A lone methionine sits among the leucines of a helix at the binding site on this glutaredoxin domain-containing protein from Flavobacteriaceae. Nearby loops add aliphatic, acidic and other polar side chains. The binder is a nanobody of 119 residues. All structures and binding outcomes described here come from computation rather than measurement.

Target sequence: MKKSTAIILFLMLCLGQQLSAQQNQSKTTPVSEKKVMIVYGSDECHHCTDTKKYLKENNIEFVFYDIDKNQEALKEMLFKLKNANISLNNLSIPVIDKQGVIFTNDIPFEAFLKKLN

Starting nanobody: EVQLVESGGGLVQPGGSLRLSCAASGFTFSDYAMSWVRQAPGKGLEWIGRITTGGSALYNPSLQSLVTISRDNSKNTLYLQMNSLRAEDTATYYCARNSSFSEGSSGYWGQGTTVTVSS

Backbone model:
């Protein structure tokens, strides 16, 4: 019965978010060779909860943002999709930021999960 | 049982305006963000926008100048005001609870109301 998808992105309001990356950090912060994976999704989305489970079971560090509860995260996700030239038609969550590489749940889910490694 | 029932669609001339309504029942409406999406004939789903529980809305940039989303929590009703309608705005319009962006989940959304923009 229920169906979901489709977004078109408004980027001009989100440009400042690239600049809001906090420079508050110390230069002596432990070096992370890689940024932590960011997962944009919703707790009411089965693929999103399955994605979190997969990442936990494989000991892959991530941050999850629930875009249904966090409007700034939704704006950030839309901005990243636009910058990556990813169409918002038939958009399917979760959306992944894997060290700056943006991709969506747009292939069979088992294959999508393998891209997280 | 969660129910969302859209209404207010119909035939409108180019340049016209239309207000769609979405009546919600079966859940605490004021606890949820709500979205509008649409599907033009032969096309995929297009997200229109989302409104928070407090009434702050975020819009698809390509539609931002044409639409306004509002809600009345006391009436359990979500609204979509559309102005300056064009033939390309012909679509079935759906309201949805939360953002409803998933192929791997069931979202809660209604049966839709059809808007036809034709001269």

Numbering is sequential along each chain, not by an antibody scheme. Each round alters the best design so far, called the template, and is compared with it.

## Round 1: position 106

The mutant carries S to Y at position 106; predicted binding is preserved. This CDR3 serine only grazes target E44, and tyrosine finds no lasting partner, so the ring appears to add nothing. The template is unchanged.

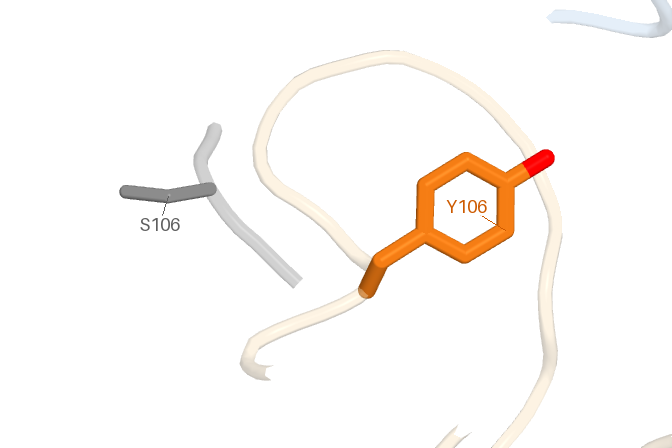
S to Y at position 106, with the old binder laid onto the new pose: old side chain gray, new one orange, and target residues blue, though none is near enough to draw here. Throughout, dashed lines are the polar contacts of just the one model drawn; a bond that most other predictions lack is treated as absent in the text.

## Round 2: position 106

It would seem that S to T at position 106 leaves modelled affinity about where it was. Threonine makes a backbone-to-backbone hydrogen bond with target E44, binder G104 makes another with target H46, and binder L58 reaches target L78. These additions bring no evident advantage, and serine stays.

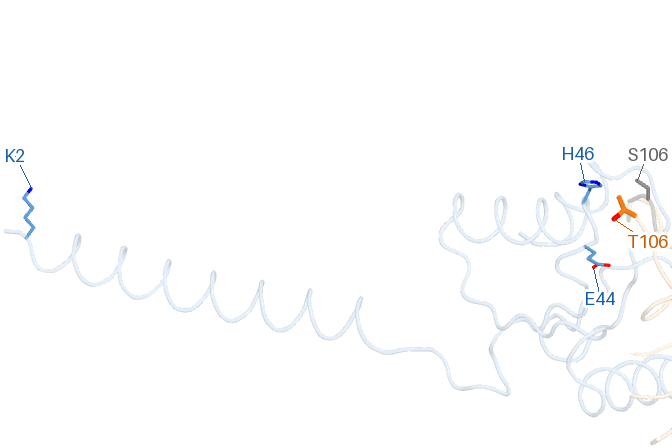
S to T at position 106, with target K2, E44 and H46.

## Round 3: position 58

Consider L to W at position 58, which is predicted to worsen binding. The CDR2 leucine lies against Q71, L74 and K75 of the target helix, whereas the tryptophan variant cannot be placed reliably. The indole may be too bulky for this surface, and leucine is retained.

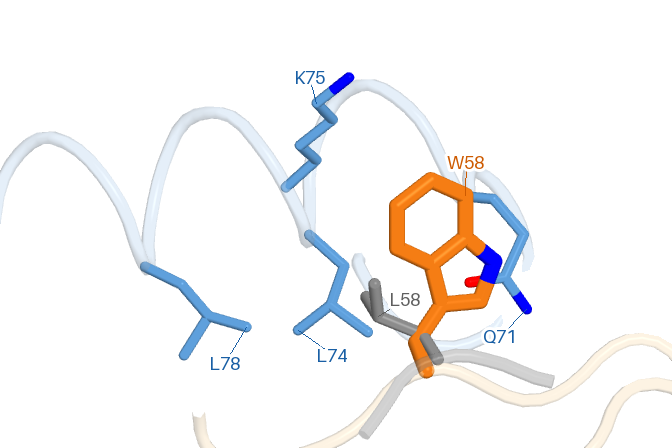
L to W at position 58, with target Q71, L74, K75 and L78.

## Round 4: position 101

With F to N at position 101, interaction with the target is expected to be strongly disfavoured. The CDR3 phenylalanine nestles among target I67, L74 and I93, and the variant has no well-defined binding mode. A small polar amide is probably a poor partner for these aliphatic groups. Phenylalanine stays.

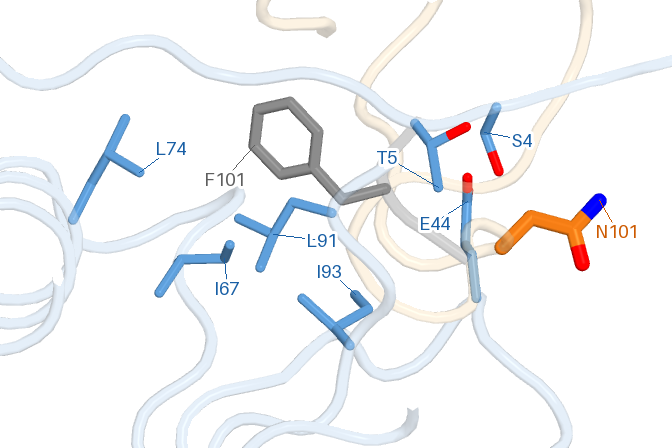
F to N at position 101, laid onto the earlier pose, with target residues including I67, L74, L91 and I93.

## Round 5: position 52

Our model estimates that T to D at position 52 boosts binding. Where threonine in CDR2 only brushes target Q71, aspartate rests against it, and binder S56 gains a backbone hydrogen bond to the same glutamine. A better polar fit around Q71 may explain the gain. This variant becomes the template.

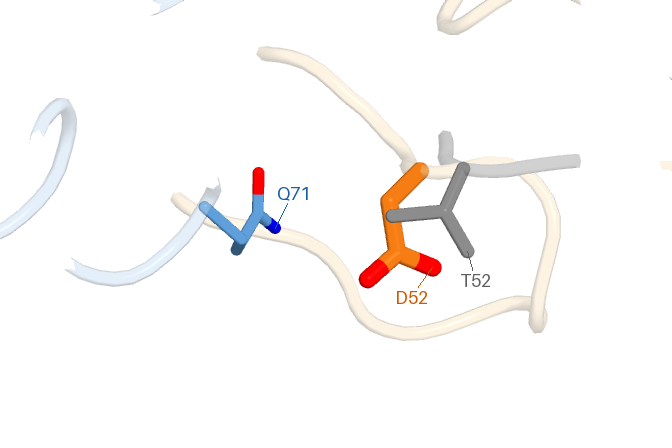
T to D at position 52, with target Q71.

## Round 6: position 103

The mutant carries E to Q at position 103; computed binding is essentially preserved. The CDR3 glutamate has marginal contact with target S92, and glutamine has no persistent contact, suggesting that the charge matters little. The substitution is not adopted.

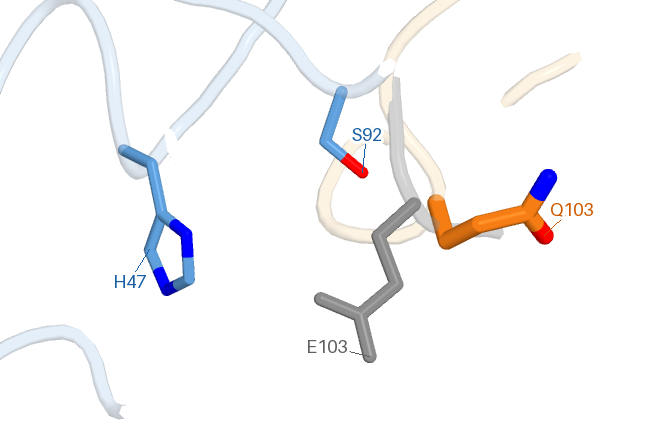
E to Q at position 103, with target H47 and S92.

## Round 7: positions 33, 99 and 101

It would seem that A to N at position 33, S to Y at position 99 and F to M at position 101 together leave predicted affinity far lower. In the template, A33 in CDR1 skims target D68, and S99 in CDR3 hydrogen-bonds to that aspartate through both backbone and side chain. Binder F101 contacts target I67, L74, M77, L91 and I93. The variant yields no dependable pose and is set aside, with no single substitution identifiable as the cause.

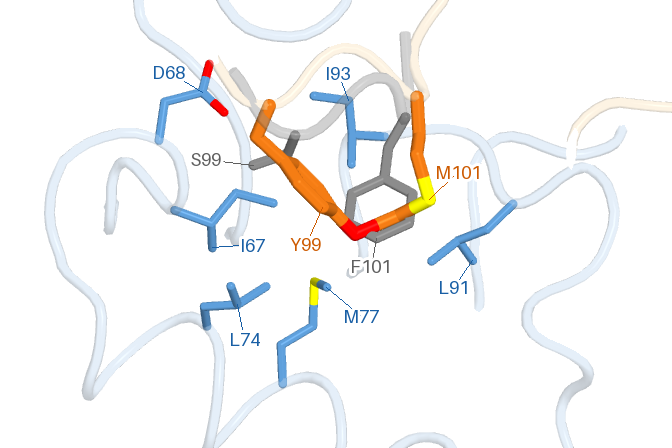
S to Y at position 99 and F to M at position 101, with target I67, D68, L74, M77, L91 and I93.

## Round 8: position 32

Consider Y to H at position 32, which tends to leave modelled binding alone. The CDR1 tyrosine scarcely reaches target E44 and histidine holds no stable contact, as might be expected of a peripheral position. Tyrosine remains.

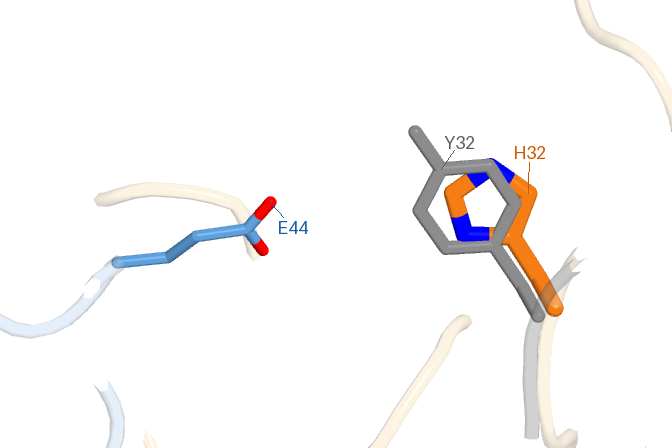
Y to H at position 32, with target E44.

## Round 9: position 98

With N to G at position 98, the interaction is predicted to be largely unaffected. The CDR3 asparagine hydrogen-bonds to target E44 and leans on target D68, while glycine keeps only a glancing contact with the latter. The side chain thus looks dispensable, although the template keeps it.

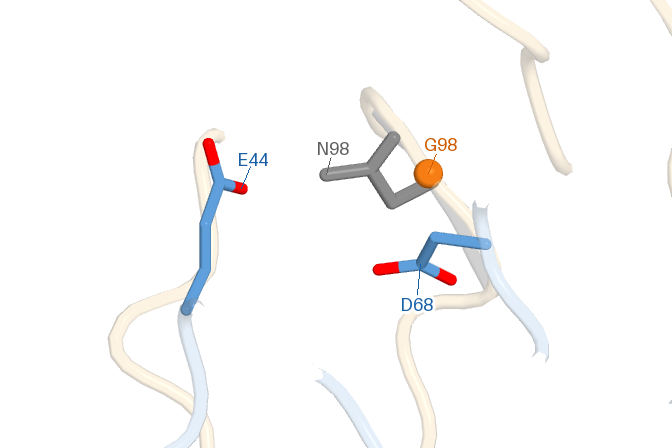
N to G at position 98, with target E44 and D68.

## Round 10: position 101

Our model estimates that F to H at position 101 greatly diminishes binding. Phenylalanine's packing against target I67, L74, M77, L91 and I93 gives way to an uncertain pose. Histidine is aromatic but smaller and more polar, so a ring alone seems insufficient for this hydrophobic patch. The template stands.

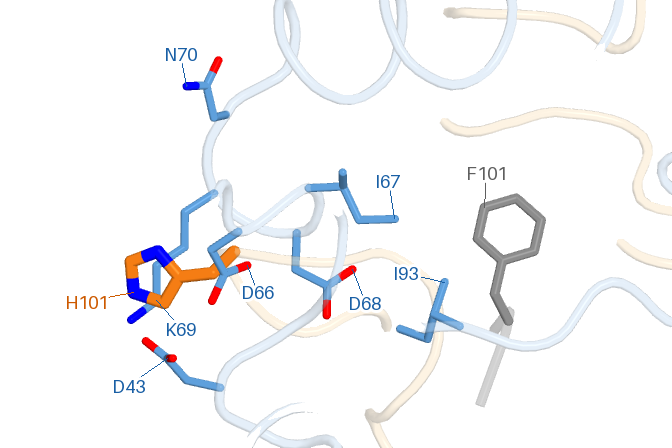
F to H at position 101, laid onto the earlier pose, with target residues including I67, D68 and I93.

## Round 11: position 98

The mutant carries N to F at position 98; predicted binding is sharply diminished. Asparagine sits against target E44 and D68, but no credible arrangement emerges with phenylalanine. Since glycine is tolerated, the likely problem is nonpolar bulk beside two carboxylates rather than the missing hydrogen bond. Asparagine is retained.

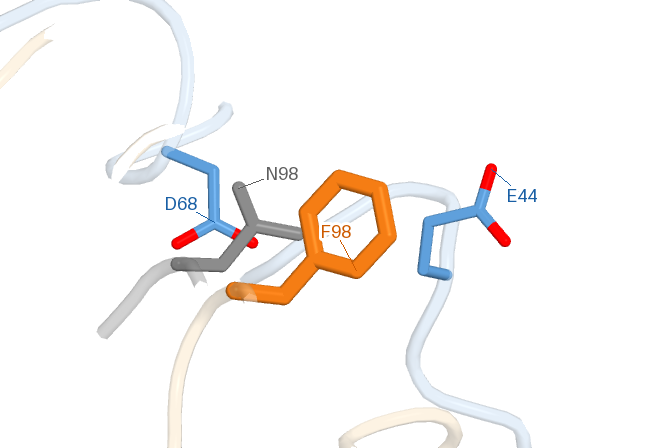
N to F at position 98, with target E44 and D68.

## Round 12: positions 56, 58 and 101

It would seem that S to R at position 56, L to F at position 58 and F to N at position 101 leave computed affinity much lower. In the template, the S56 backbone bonds to target Q71, while binder L58 and F101 cover the helix and the hydrophobic patch. The variant has no trustworthy placement and is dropped. Asparagine at 101 causes a large loss alone in round 4, so the other two substitutions cannot be judged.

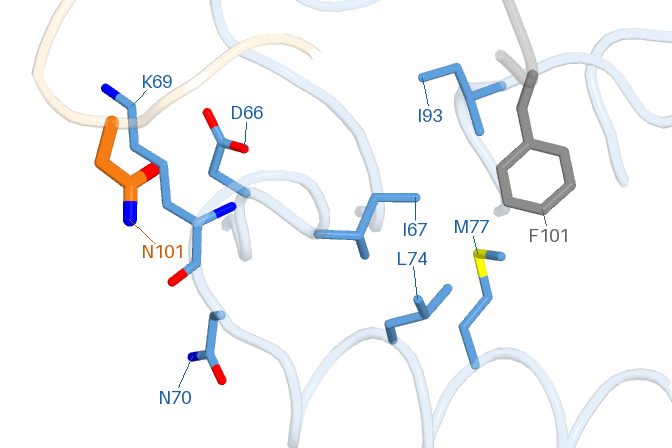
F to N at position 101, laid onto the earlier pose, with target residues including I67, L74, M77 and I93.

## Round 13: positions 100, 104 and 105

Consider S to A at position 100, G to S at position 104 and S to K at position 105, which together improve predicted binding. Of these CDR3 residues, only S105 lightly touches the target beforehand, at E44, and no replacement contacts it steadily. Elsewhere, binder S99 gains packing against target I67, and binder R50 loses a hydrogen bond to target Q71. The contacts do not clearly explain the gain, which may reflect loop shape. All three enter the template, their separate contributions unknown.

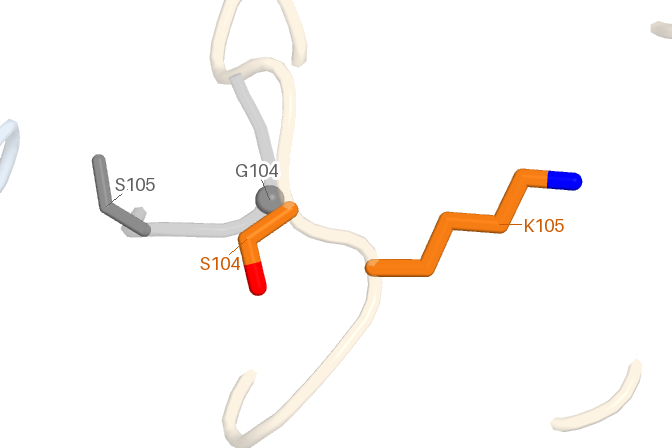
S to K at position 105 and G to S at position 104, with the old binder laid onto the new pose and no target residue near enough to draw.

## Round 14: position 33

With A to G at position 33, interaction with the target is expected to be favoured. Alanine just reaches target D68, and glycine makes no sustained contact. Removing the methyl group may ease crowding or let CDR1 adjust, but no new contact accounts for the result. The substitution is carried forward.

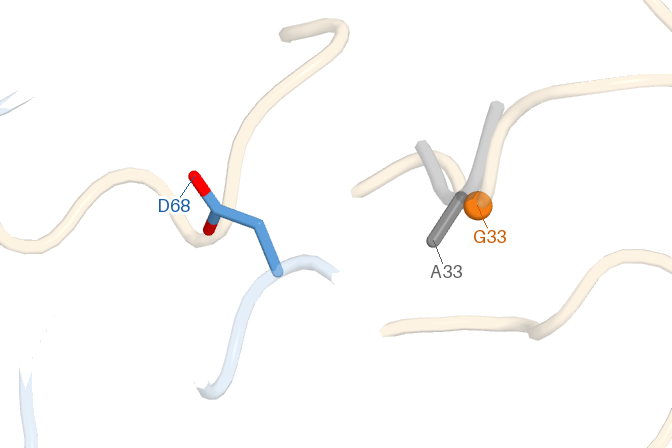
A to G at position 33, with target D68.

## Round 15: position 58

Our model estimates that L to P at position 58 diminishes binding. Proline still meets target Q71 and K75 but trades target L74 for L78. It may cover the helix less well or strain the binder backbone. Together with round 3, this suggests that shape matters as well as hydrophobicity. Leucine stays.

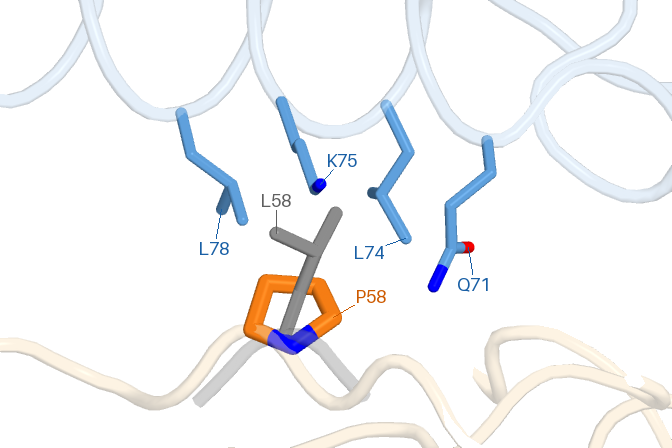
L to P at position 58, with target Q71, L74, K75 and L78.

## Round 16: position 98

The mutant carries N to L at position 98; modelled binding is diminished. In this template asparagine only grazes target E44 and D68, whereas leucine presses on both. Binder S99 loses its packing with target I67, as does binder Y108 with target E44. Nonpolar bulk again appears unwelcome beside the acidic pair, and the template is unchanged.

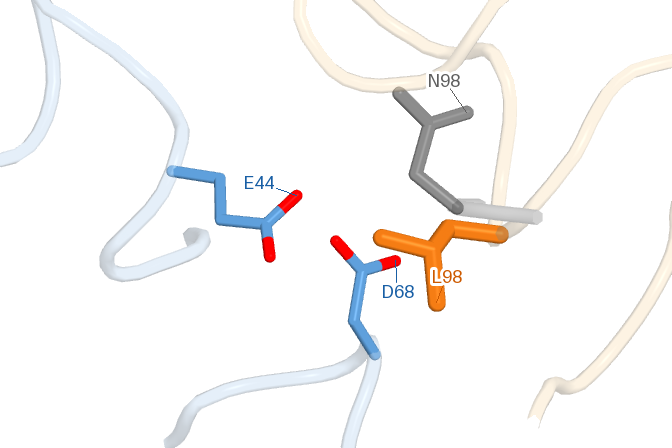
N to L at position 98, with target E44 and D68.

## What the predictions favour

The best design is the template from round 14, which is predicted to bind far better than the start. It differs by G33, D52, A100, S104 and K105.

Final nanobody: EVQLVESGGGLVQPGGSLRLSCAASGFTFSDYGMSWVRQAPGKGLEWIGRIDTGGSALYNPSLQSLVTISRDNSKNTLYLQMNSLRAEDTATYYCARNSAFSESKSGYWGQGTTVTVSS

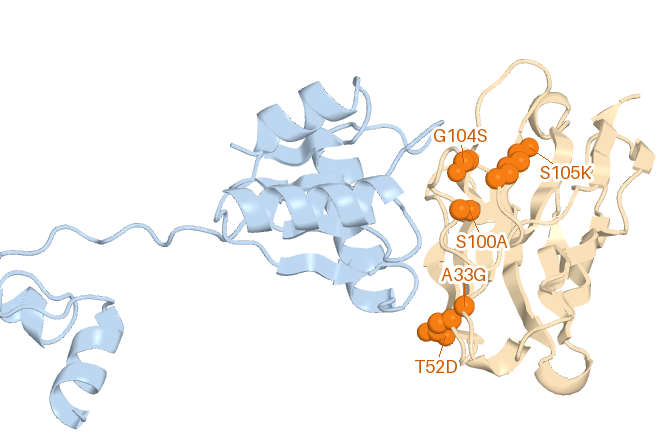
The final complex, with the target pale blue, the binder pale orange and side chains that differ from the start as orange spheres.

The predictions favour a large hydrophobic ring at binder position 101, where phenylalanine meets target I67, M77, L91 and I93, and leucine at 58 along the target helix. They also favour aspartate at 52 beside target Q71, glycine at 33, and A100, S104 and K105 as a set.

Other modelled contacts are not tested individually. Binder R97 forms a salt bridge with target E44, and binder R50 and S99 hydrogen-bond to target D68. In the framework, W47 lies against target L78 and L88, and the binder's L45 backbone pairs with target N90.

Binder positions 32, 103 and 106 tolerate the substitutions tried. The predictions argue against smaller polar residues at 101, tryptophan or proline at 58, and bulky nonpolar residues at 98, where asparagine or glycine better suits the target's acidic pair.